The target is a YunC family protein from Candidatus Methanomethylicales.

Target sequence: MIEISQIENLNAIGIKVSMPGAPPLILIRGTRGALFCGYLNTEVAERLGLAAAIVGGVKNFEEMLEKPVTYSTRKAIELGVKPGMSGRDALNLLI

Starting nanobody, numbered sequentially along the chain: QVQLQESGGGLVQPGGSLRLSCAASGSLLSTLVTGWYRQDPGKGRELVALITVGGSTNYAGSVKGRFTISRDNAKNTVYLEMSSLKPEDTAVYYCNARPVNPISDEDDFWGQGTQVTVSS

The predicted pose of the binder on its target:
């Protein structure tokens, strides 16, 4: 199953993909970057120059907004996204 | 299996200082994102301080300038130095460790908690 929804009243789209035998793939895409679950390869994201922050160990969009960022790419850091921020605070910097 | 053991909590007067310790076994804290959380009864846990694998730190606004997180890799221990303590800092403090890419709740490792009470 694939779930796509606008996140609250923000300029951001959440995408959740059910995975056979594994936790779901979850991301919330803003206009300048995105929150990703733990599936994101950090080395690849850095090489691509992606503005991304990892908020992993989450089952749904609500948890992704509540839990803290554990990794922020260099480009996301330039937008002010730091590890330790809630996903919500990080997302607000990526829209 | 990662095990975390907090120590250093106690009763302290306002303006006082405490040092919390989180000793780990089963994995190296240098490979994990480690943080201190605190919790009032009946409420959720609030992130207080976080230290990344690379050693970068971040703090909740309410504790900036008063609390310092650090890691001693030789002792596999993370510390929270707390100064200028206020009654509002009273809580149970928990150590947490997780990988950079957590996938499920099983990737979160928590200690048992240590009580900090700031009271005149």
């Amino acid at each position: 199953m694939i779930e796509i929804s606008q996140i609250e009243n923000l300029n951001a789209i959440g995408i959740k993909v059910s995975m056979p035998g594994a936790p779901p793939l979850i991301l919330i895409r803003g206009t300048r970057g995105a929150l990703f679950c733990g599936y994101l390869n950090t080395e690849v994201a850095e090489r691509l120059g992606l503005a991304a922050a990892i908020v992993g160990g989450v089952k749904n969009f609500e948890e992704m907004l509540e839990k803290p960022v554990t990794y922020s790419t260099r480009k996301a850091i330039e937008l002010g996204v730091k590890p330790g921020m809630s996903g919500r605070d990080a997302l607000n910097l990526l829209i | 299996q990662v095990q975390l053991q907090e120590s250093g909590g106690g009763l302290v007067q306002p303006g006082g200082s405490l040092r919390l310790s989180c000793a780990a076994s089963g994995s190296l804290l240098s490979t994990l994102v480690t943080g201190w959380y605190r919790q009032d009864p009946g409420k959720g846990r609030e992130l207080v301080a976080l230290i990344t694998v690379g050693g970068s730190t971040n703090y909740a606004g309410s504790v900036k300038g008063r609390f310092t997180i650090s890691r001693d890799n030789a002792k596999n221990t993370v510390y929270l130095e707390m100064s200028s303590l206020k009654p509002e800092d009273t809580a149970v403090y928990y150590c947490n460790a997780r990988p950079v890419n957590p996938i499920s709740d099983e990737d979160d490792f928590w200690g048992q908690g240590t009580q900090v009470t700031v009271s005149s």

All structures and binding outcomes here are computed predictions, with no experiment behind them.

The first mutant changes the nanobody's Leu50 to Ile in CDR2 and Arg98 to Ser in CDR3. Leu50 rests on the target's Pro83, and Arg98 lies against its Thr70. If these changes are made, binding is likely to be poorer. The mutant has no reliable docked position; serine may be too short to cover Thr70, but the branching of isoleucine could also matter.

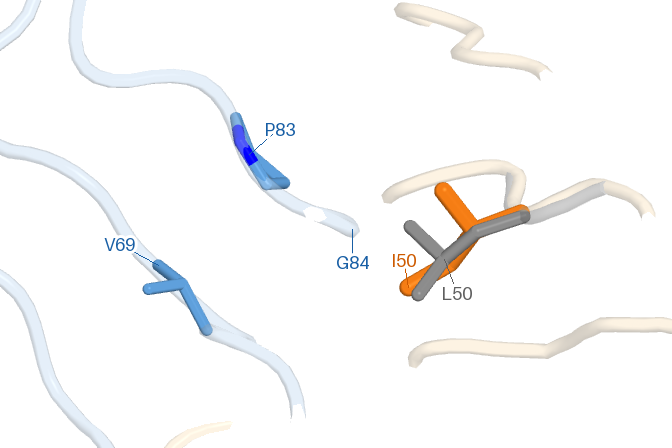
Leu50 to Ile near Val69, Pro83 and Gly84, with the old side chain gray, the new one orange and target residues blue. In every panel, a dashed line is a polar contact in that particular model; only those that persist from model to model count as bonds in the text.

Next come Pro102 to Tyr and Ile103 to Phe, in CDR3. Pro102 sits on the target's Gly56 and hydrogen bonds to Gly57, backbone to backbone, while Ile103 touches the target's Pro23. With both in place, the binder is predicted to underperform the parent sequence. Its placement is uncertain, perhaps because aromatic rings crowd a loop running so close to the target's main chain.

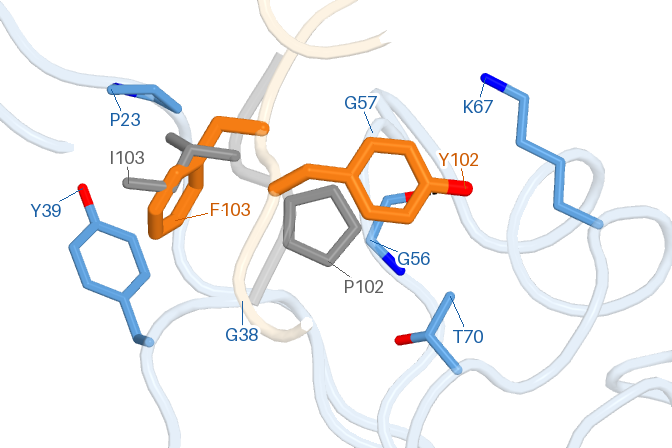
Pro102 to Tyr and Ile103 to Phe, with the target's Pro23, Gly56 and Gly57.

Val100 to Glu is paired with Pro102 to Ala. Val100, also in CDR3, lies against the target's Tyr71 and hydrogen bonds through its backbone to Thr70; Pro102 covers Gly56. Predicted affinity is essentially unchanged, and the parent stays. Both new residues keep the old contacts, although the binder's Asn101 loses its hydrogen bonds to the backbone of the target's Gly38 and Leu40. Main-chain bonding probably explains the tolerance, since it needs no particular side chain.

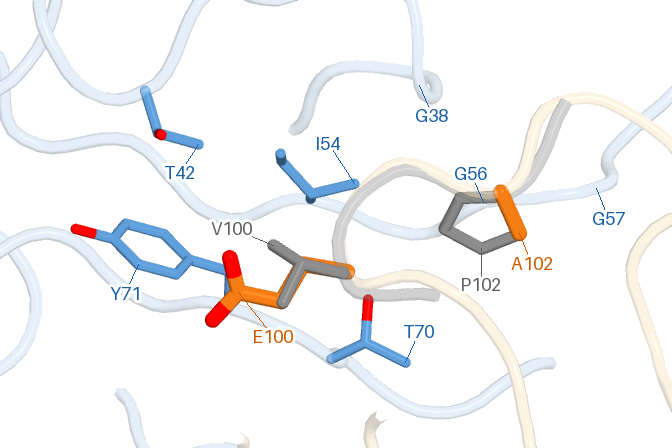
Val100 to Glu and Pro102 to Ala, with the target's Gly56, Gly57, Thr70 and Tyr71.

Leu50 to Gln and Ile103 to Leu alter the residues on the target's Pro83 and Pro23, respectively. The result is a much looser predicted binder than the parent, with no convincing pose. A polar amide may be a poor partner for the Pro83 ring, though the changes cannot be separated.

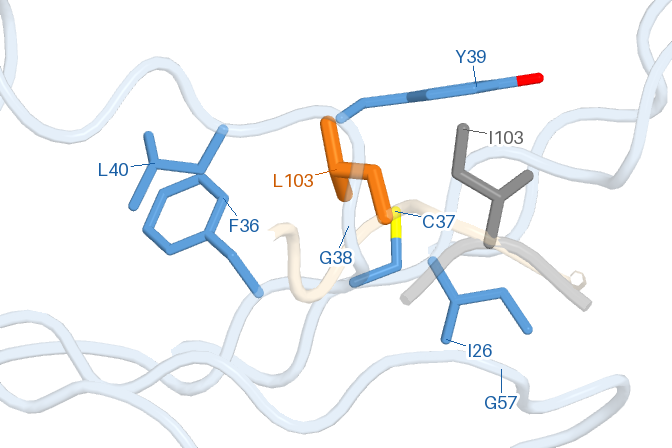
Ile103 to Leu overlaid on the parent's pose, near the target's Gly38, Tyr39 and Leu40.

Ile103 to Leu now accompanies Arg98 to Gln, changing the contacts with the target's Pro23 and Thr70. Binding is likely to be far poorer. No dependable complex emerges, so there are no contacts to explain why such moderate changes cost so much.

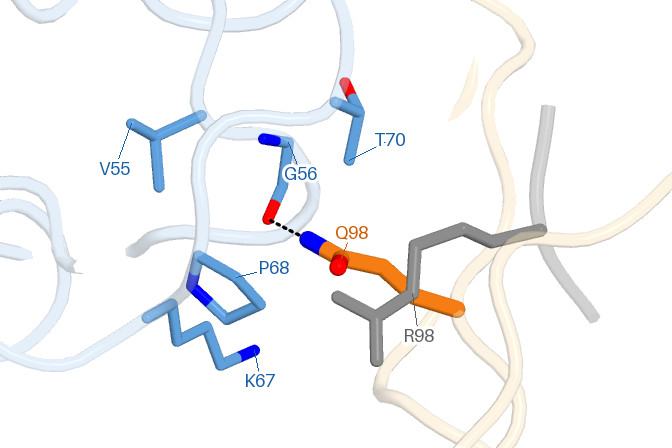
Arg98 to Gln, with the target's Lys67, Pro68 and Thr70.

Val33 to Asn, in CDR1, comes with Val100 to Pro. Both valines meet the target strand carrying Thr70 and Tyr71. This mutant falls far below the parent in the prediction and cannot be placed reliably. Proline has no backbone NH to donate and asparagine makes a nonpolar contact polar, so either could upset the fit to the strand.

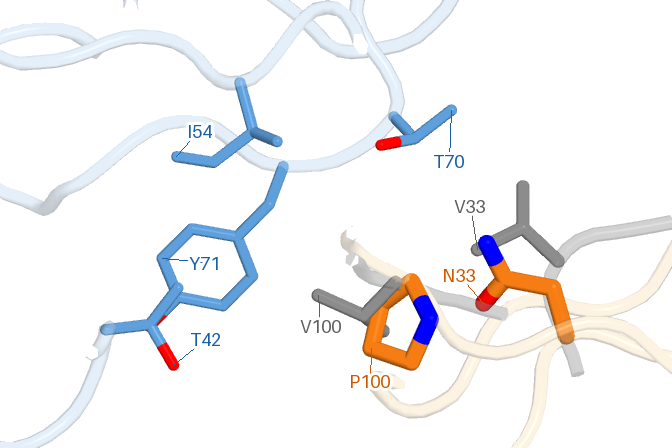
Val33 to Asn and Val100 to Pro, beside the target's Thr70 and Tyr71.

Thr52 to Trp and Pro102 to Leu enlarge a CDR2 residue on the target's Pro83 and the CDR3 residue on its Gly56. Predicted affinity is sharply reduced. The docking is unresolved, plausibly because one or both sites lack room.

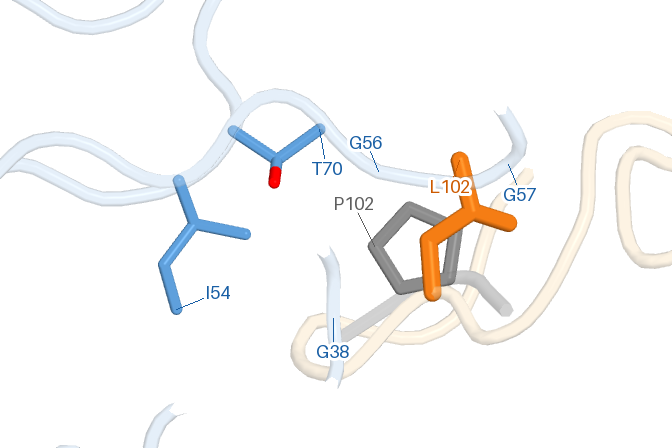
Pro102 to Leu overlaid on the parent's pose, near the target's Gly56 and Gly57.

The next pair is Thr52 to Ile and Ser104 to Arg. Thr52 touches the target's Pro83, while Ser104, in CDR3, only grazes its Gly57. The modelled binder is much looser than the parent, without a trustworthy pose. Extra bulk at 52 could be responsible, as could a positive charge near the target's Lys59.

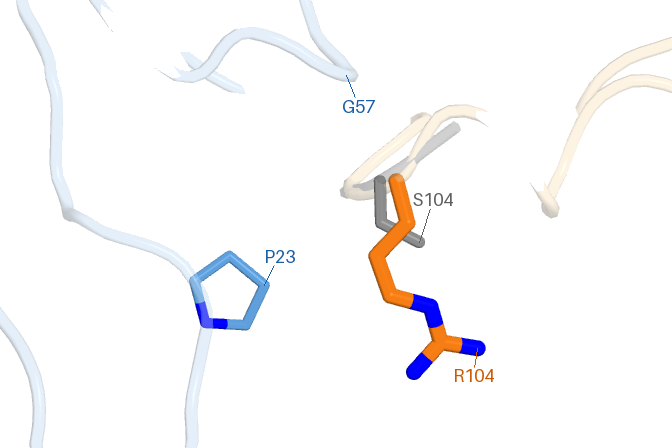
Ser104 to Arg, with the target's Pro23 and Gly57.

Asn58 to Arg is combined with Arg98 to Tyr. Asn58, in CDR2, hydrogen bonds to the backbone of the target's Pro83, and Arg98 covers Thr70. Binding is likely to be far poorer. With no settled pose, I can only suggest that the long cation or the rigid ring fits badly.

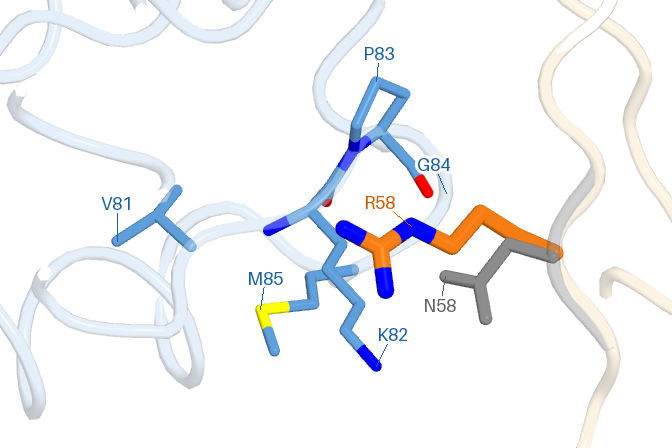
Asn58 to Arg overlaid on the parent's pose, near the target's Lys82, Pro83 and Gly84.

Val33 to Phe and Arg98 to Asn both replace residues lying on the target's Thr70. With these in place, the binder is predicted to fall well short of the parent. Its orientation is uncertain; phenylalanine may crowd the threonine, and asparagine may not reach it.

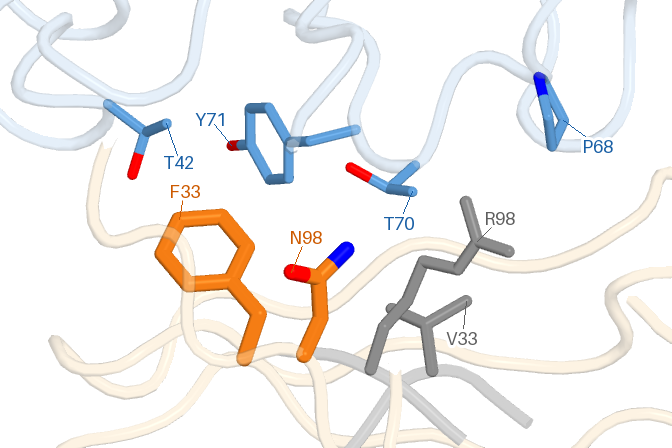
Val33 to Phe and Arg98 to Asn, around the target's Thr70.

Pro102 to Val and Ser104 to Asp alter the stretch of CDR3 over the target's Gly56 and Gly57. Predicted affinity is reduced, and no clear binding mode appears. Since alanine is tolerated at 102, valine's branching may be awkward there, though the aspartate could contribute.

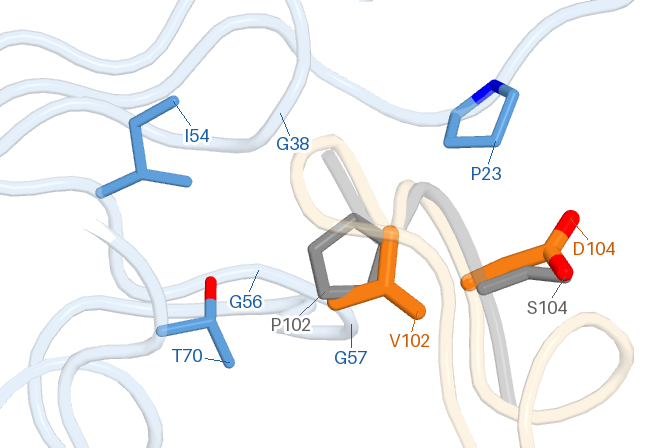
Pro102 to Val and Ser104 to Asp, with the target's Pro23, Gly56 and Gly57.

Pro99 to Phe goes with Asp105 to Gly, both in CDR3. Pro99 just brushes the target's Thr70, whereas Asp105 forms salt bridges with its Lys59 and Lys67. This is a much looser predicted binder, with no credible pose. Glycine cannot pair with the lysines, and both changes may make the loop floppier.

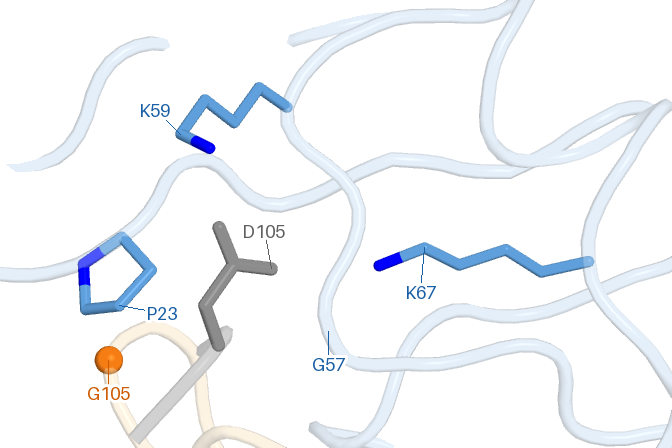
Asp105 to Gly overlaid on the parent's pose, with the target's Lys59 and Lys67.

Asn58 to Tyr is tried with Val100 to Glu, replacing the residues that hydrogen bond to the target's Pro83 and Thr70. If these changes are made, binding is likely to be better, and this mutant becomes the parent sequence. Tyr58 trades the hydrogen bond for packing on the target's Gly84, Glu100 keeps valine's contacts, and the binder's framework Leu47 gains the target's Pro68. A flat ring suits the exposed backbone of a glycine, and Glu100 appeared earlier in a neutral mutant, so I suspect the tyrosine, although it is never tested alone.

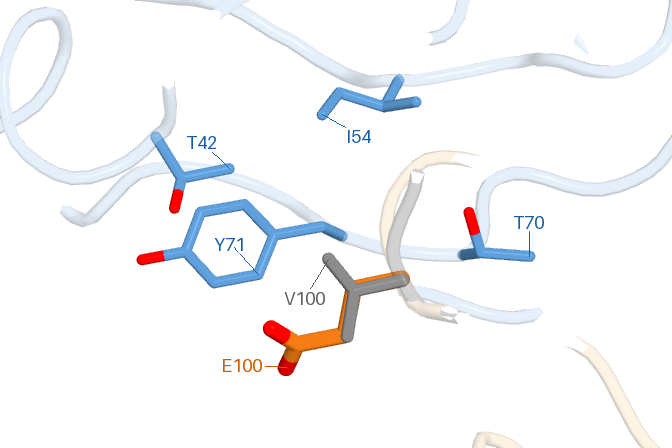
Val100 to Glu, beside the target's Thr70 and Tyr71.

On this parent, Arg98 to Gln is paired with Asp108 to Glu in CDR3. Arg98 lies on the target's Thr70, and Asp108 scarcely reaches its Lys67. The binder is predicted to outperform the parent by a wide margin, and both changes are carried forward. Gln98 still covers Thr70, and the longer Glu108 takes over the Lys67 salt bridge from the binder's Asp105, while Asn101 loses its bond to the target's Gly38. Better reach and less positive charge near the lysine probably help. Gln98 also occurs in an earlier, much weaker mutant, so its effect seems to depend on context.

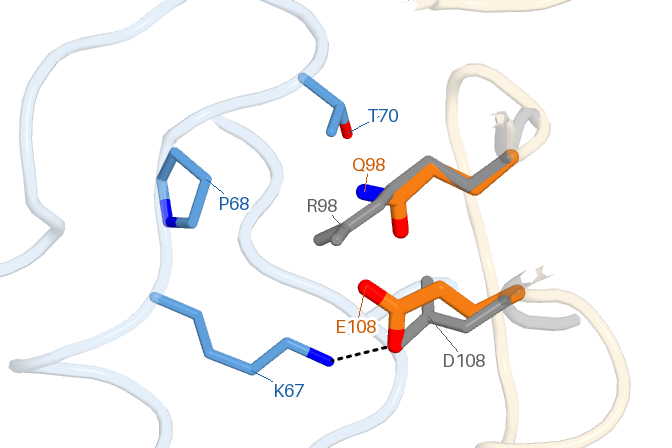
Arg98 to Gln and Asp108 to Glu, with the target's Lys67, Pro68 and Thr70.

Pro102 to Ala now joins Ile103 to Leu. In this parent, Pro102 covers the target's Gly56 and bonds to the backbone of Gly38 and Gly57, while Ile103 lies on the target's Gly38 and Tyr39. Predicted affinity is about the same, so neither change is kept. Ala102 loses the Gly38 bond and Leu103 adds contact with the target's Pro23, perhaps an even trade. Leucine is thus acceptable here, despite its presence in earlier weak mutants.

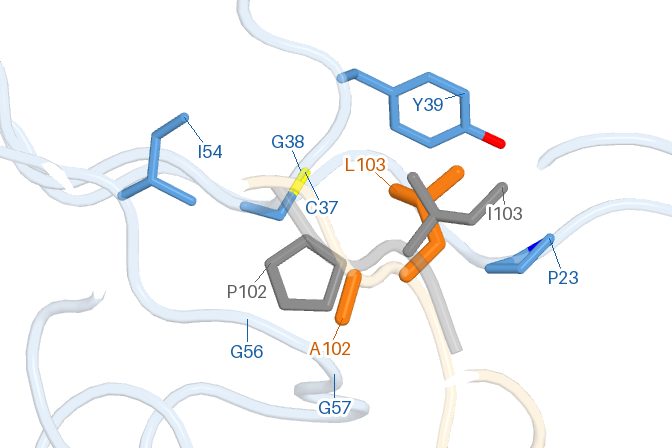
Pro102 to Ala and Ile103 to Leu, with the target's Pro23, Gly38, Tyr39 and Gly57.

Thr52 to Ser and Ser104 to Ile change a residue resting on the target's Pro83 and one skimming its Pro23 and Gly57. The result is a tighter predicted binder, which becomes the parent. Ser52 keeps its contact, and Ile104 sits against Pro23. The binder's Leu50 gains the target's Gly84 and Asn101 bonds to Leu40, though Pro102 lets go of Gly38. Isoleucine plausibly offers the proline ring a better nonpolar surface, while the smaller serine may let CDR2 settle closer.

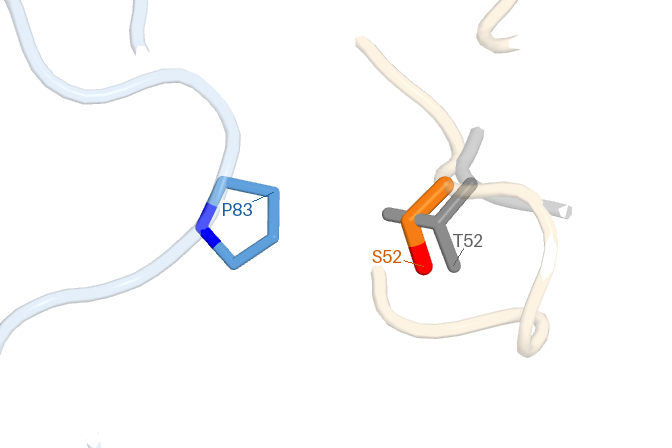
Thr52 to Ser, beside the target's Pro83.

Ser56 to Arg, in CDR2, comes with Ile103 to Asp. Ser56 is at the fringe of the target's Pro83, and Ile103 covers its Pro23, Gly38 and Tyr39. Binding is likely to be far poorer. Arg56 only brushes the target's Ile77 and Pro83, and Asp103 abandons its patch, merely grazing Gly57. Putting a charge in place of that hydrophobic packing is the likelier cause.

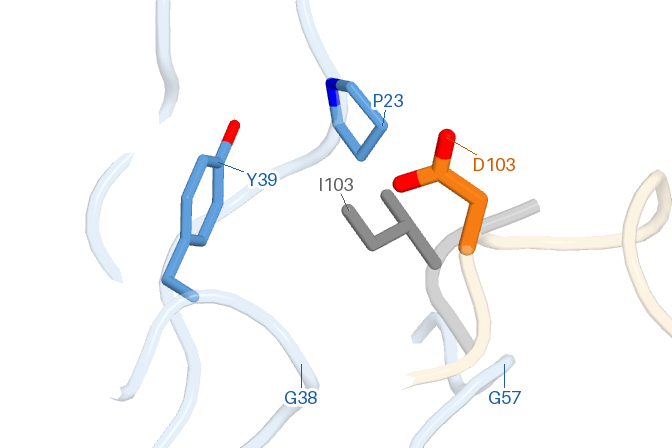
Ile103 to Asp, with the target's Pro23, Gly38, Tyr39 and Gly57.

Tyr58 to Phe and Glu100 to Asp trim the residues on the target's Gly84 and Tyr71. With these in place, the binder is predicted to underperform the parent. Both keep their contacts and Phe58 adds the target's Met85, but the binder's Asn101 loses its bond to Leu40. A small shift in CDR3 may be involved, though the contacts do not fully explain the drop.

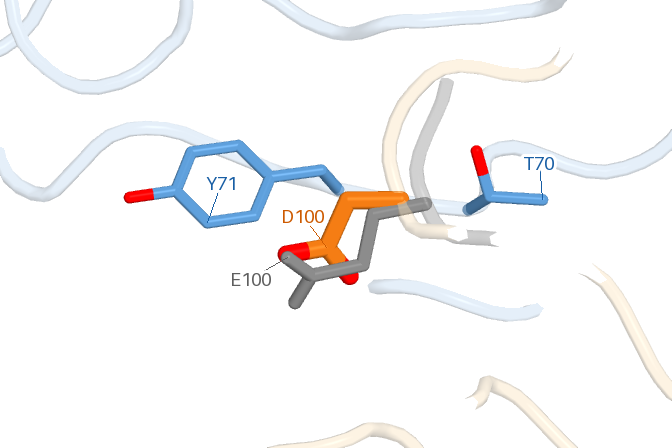
Glu100 to Asp, beside the target's Thr70 and Tyr71.

The best design therefore carries Thr52 to Ser, Asn58 to Tyr, Arg98 to Gln, Val100 to Glu, Ser104 to Ile and Asp108 to Glu. It has a confidently modelled interface and is predicted to bind far better than the start.

Final sequence: QVQLQESGGGLVQPGGSLRLSCAASGSLLSTLVTGWYRQDPGKGRELVALISVGGSTYYAGSVKGRFTISRDNAKNTVYLEMSSLKPEDTAVYYCNAQPENPIIDEDEFWGQGTQVTVSS

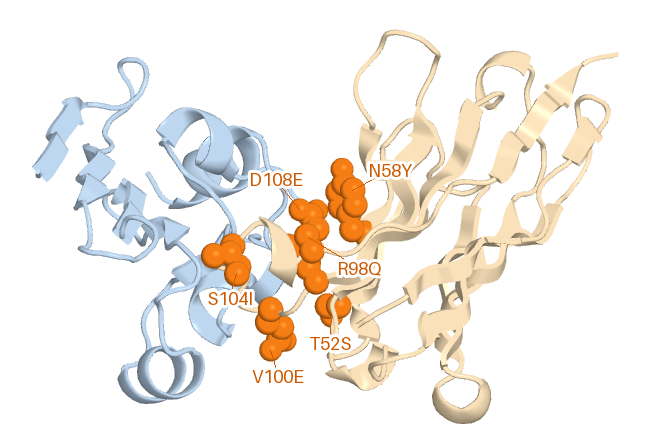
The final complex, with the target pale blue, the binder pale orange and side chains that differ from the start as orange spheres.

For this target, the predictions favor a CDR3 that grips through hydrogen bonds involving the main chain: binder residue 100 to the target's Thr70, Asn101 to Gly38 and Leu40, and residue 102 to Gly57. Around these they favor Val33 and Gln98 on Thr70, glutamate at 100 against Tyr71, and proline or alanine at 102. Aliphatic side chains at 103 and 104 suit the target's Pro23 region, and acids at 105 and 108 pair with its Lys59 and Lys67. The target's Pro83 and Gly84 are best met by leucines at 47 and 50, a small residue at 52 and tyrosine at 58.

The weaker predictions argue against bulk at 33, 52 or 102, proline at 100, charge at 103 and removal of the acid at 105. Because every mutant pairs two changes, each of these preferences remains an inference.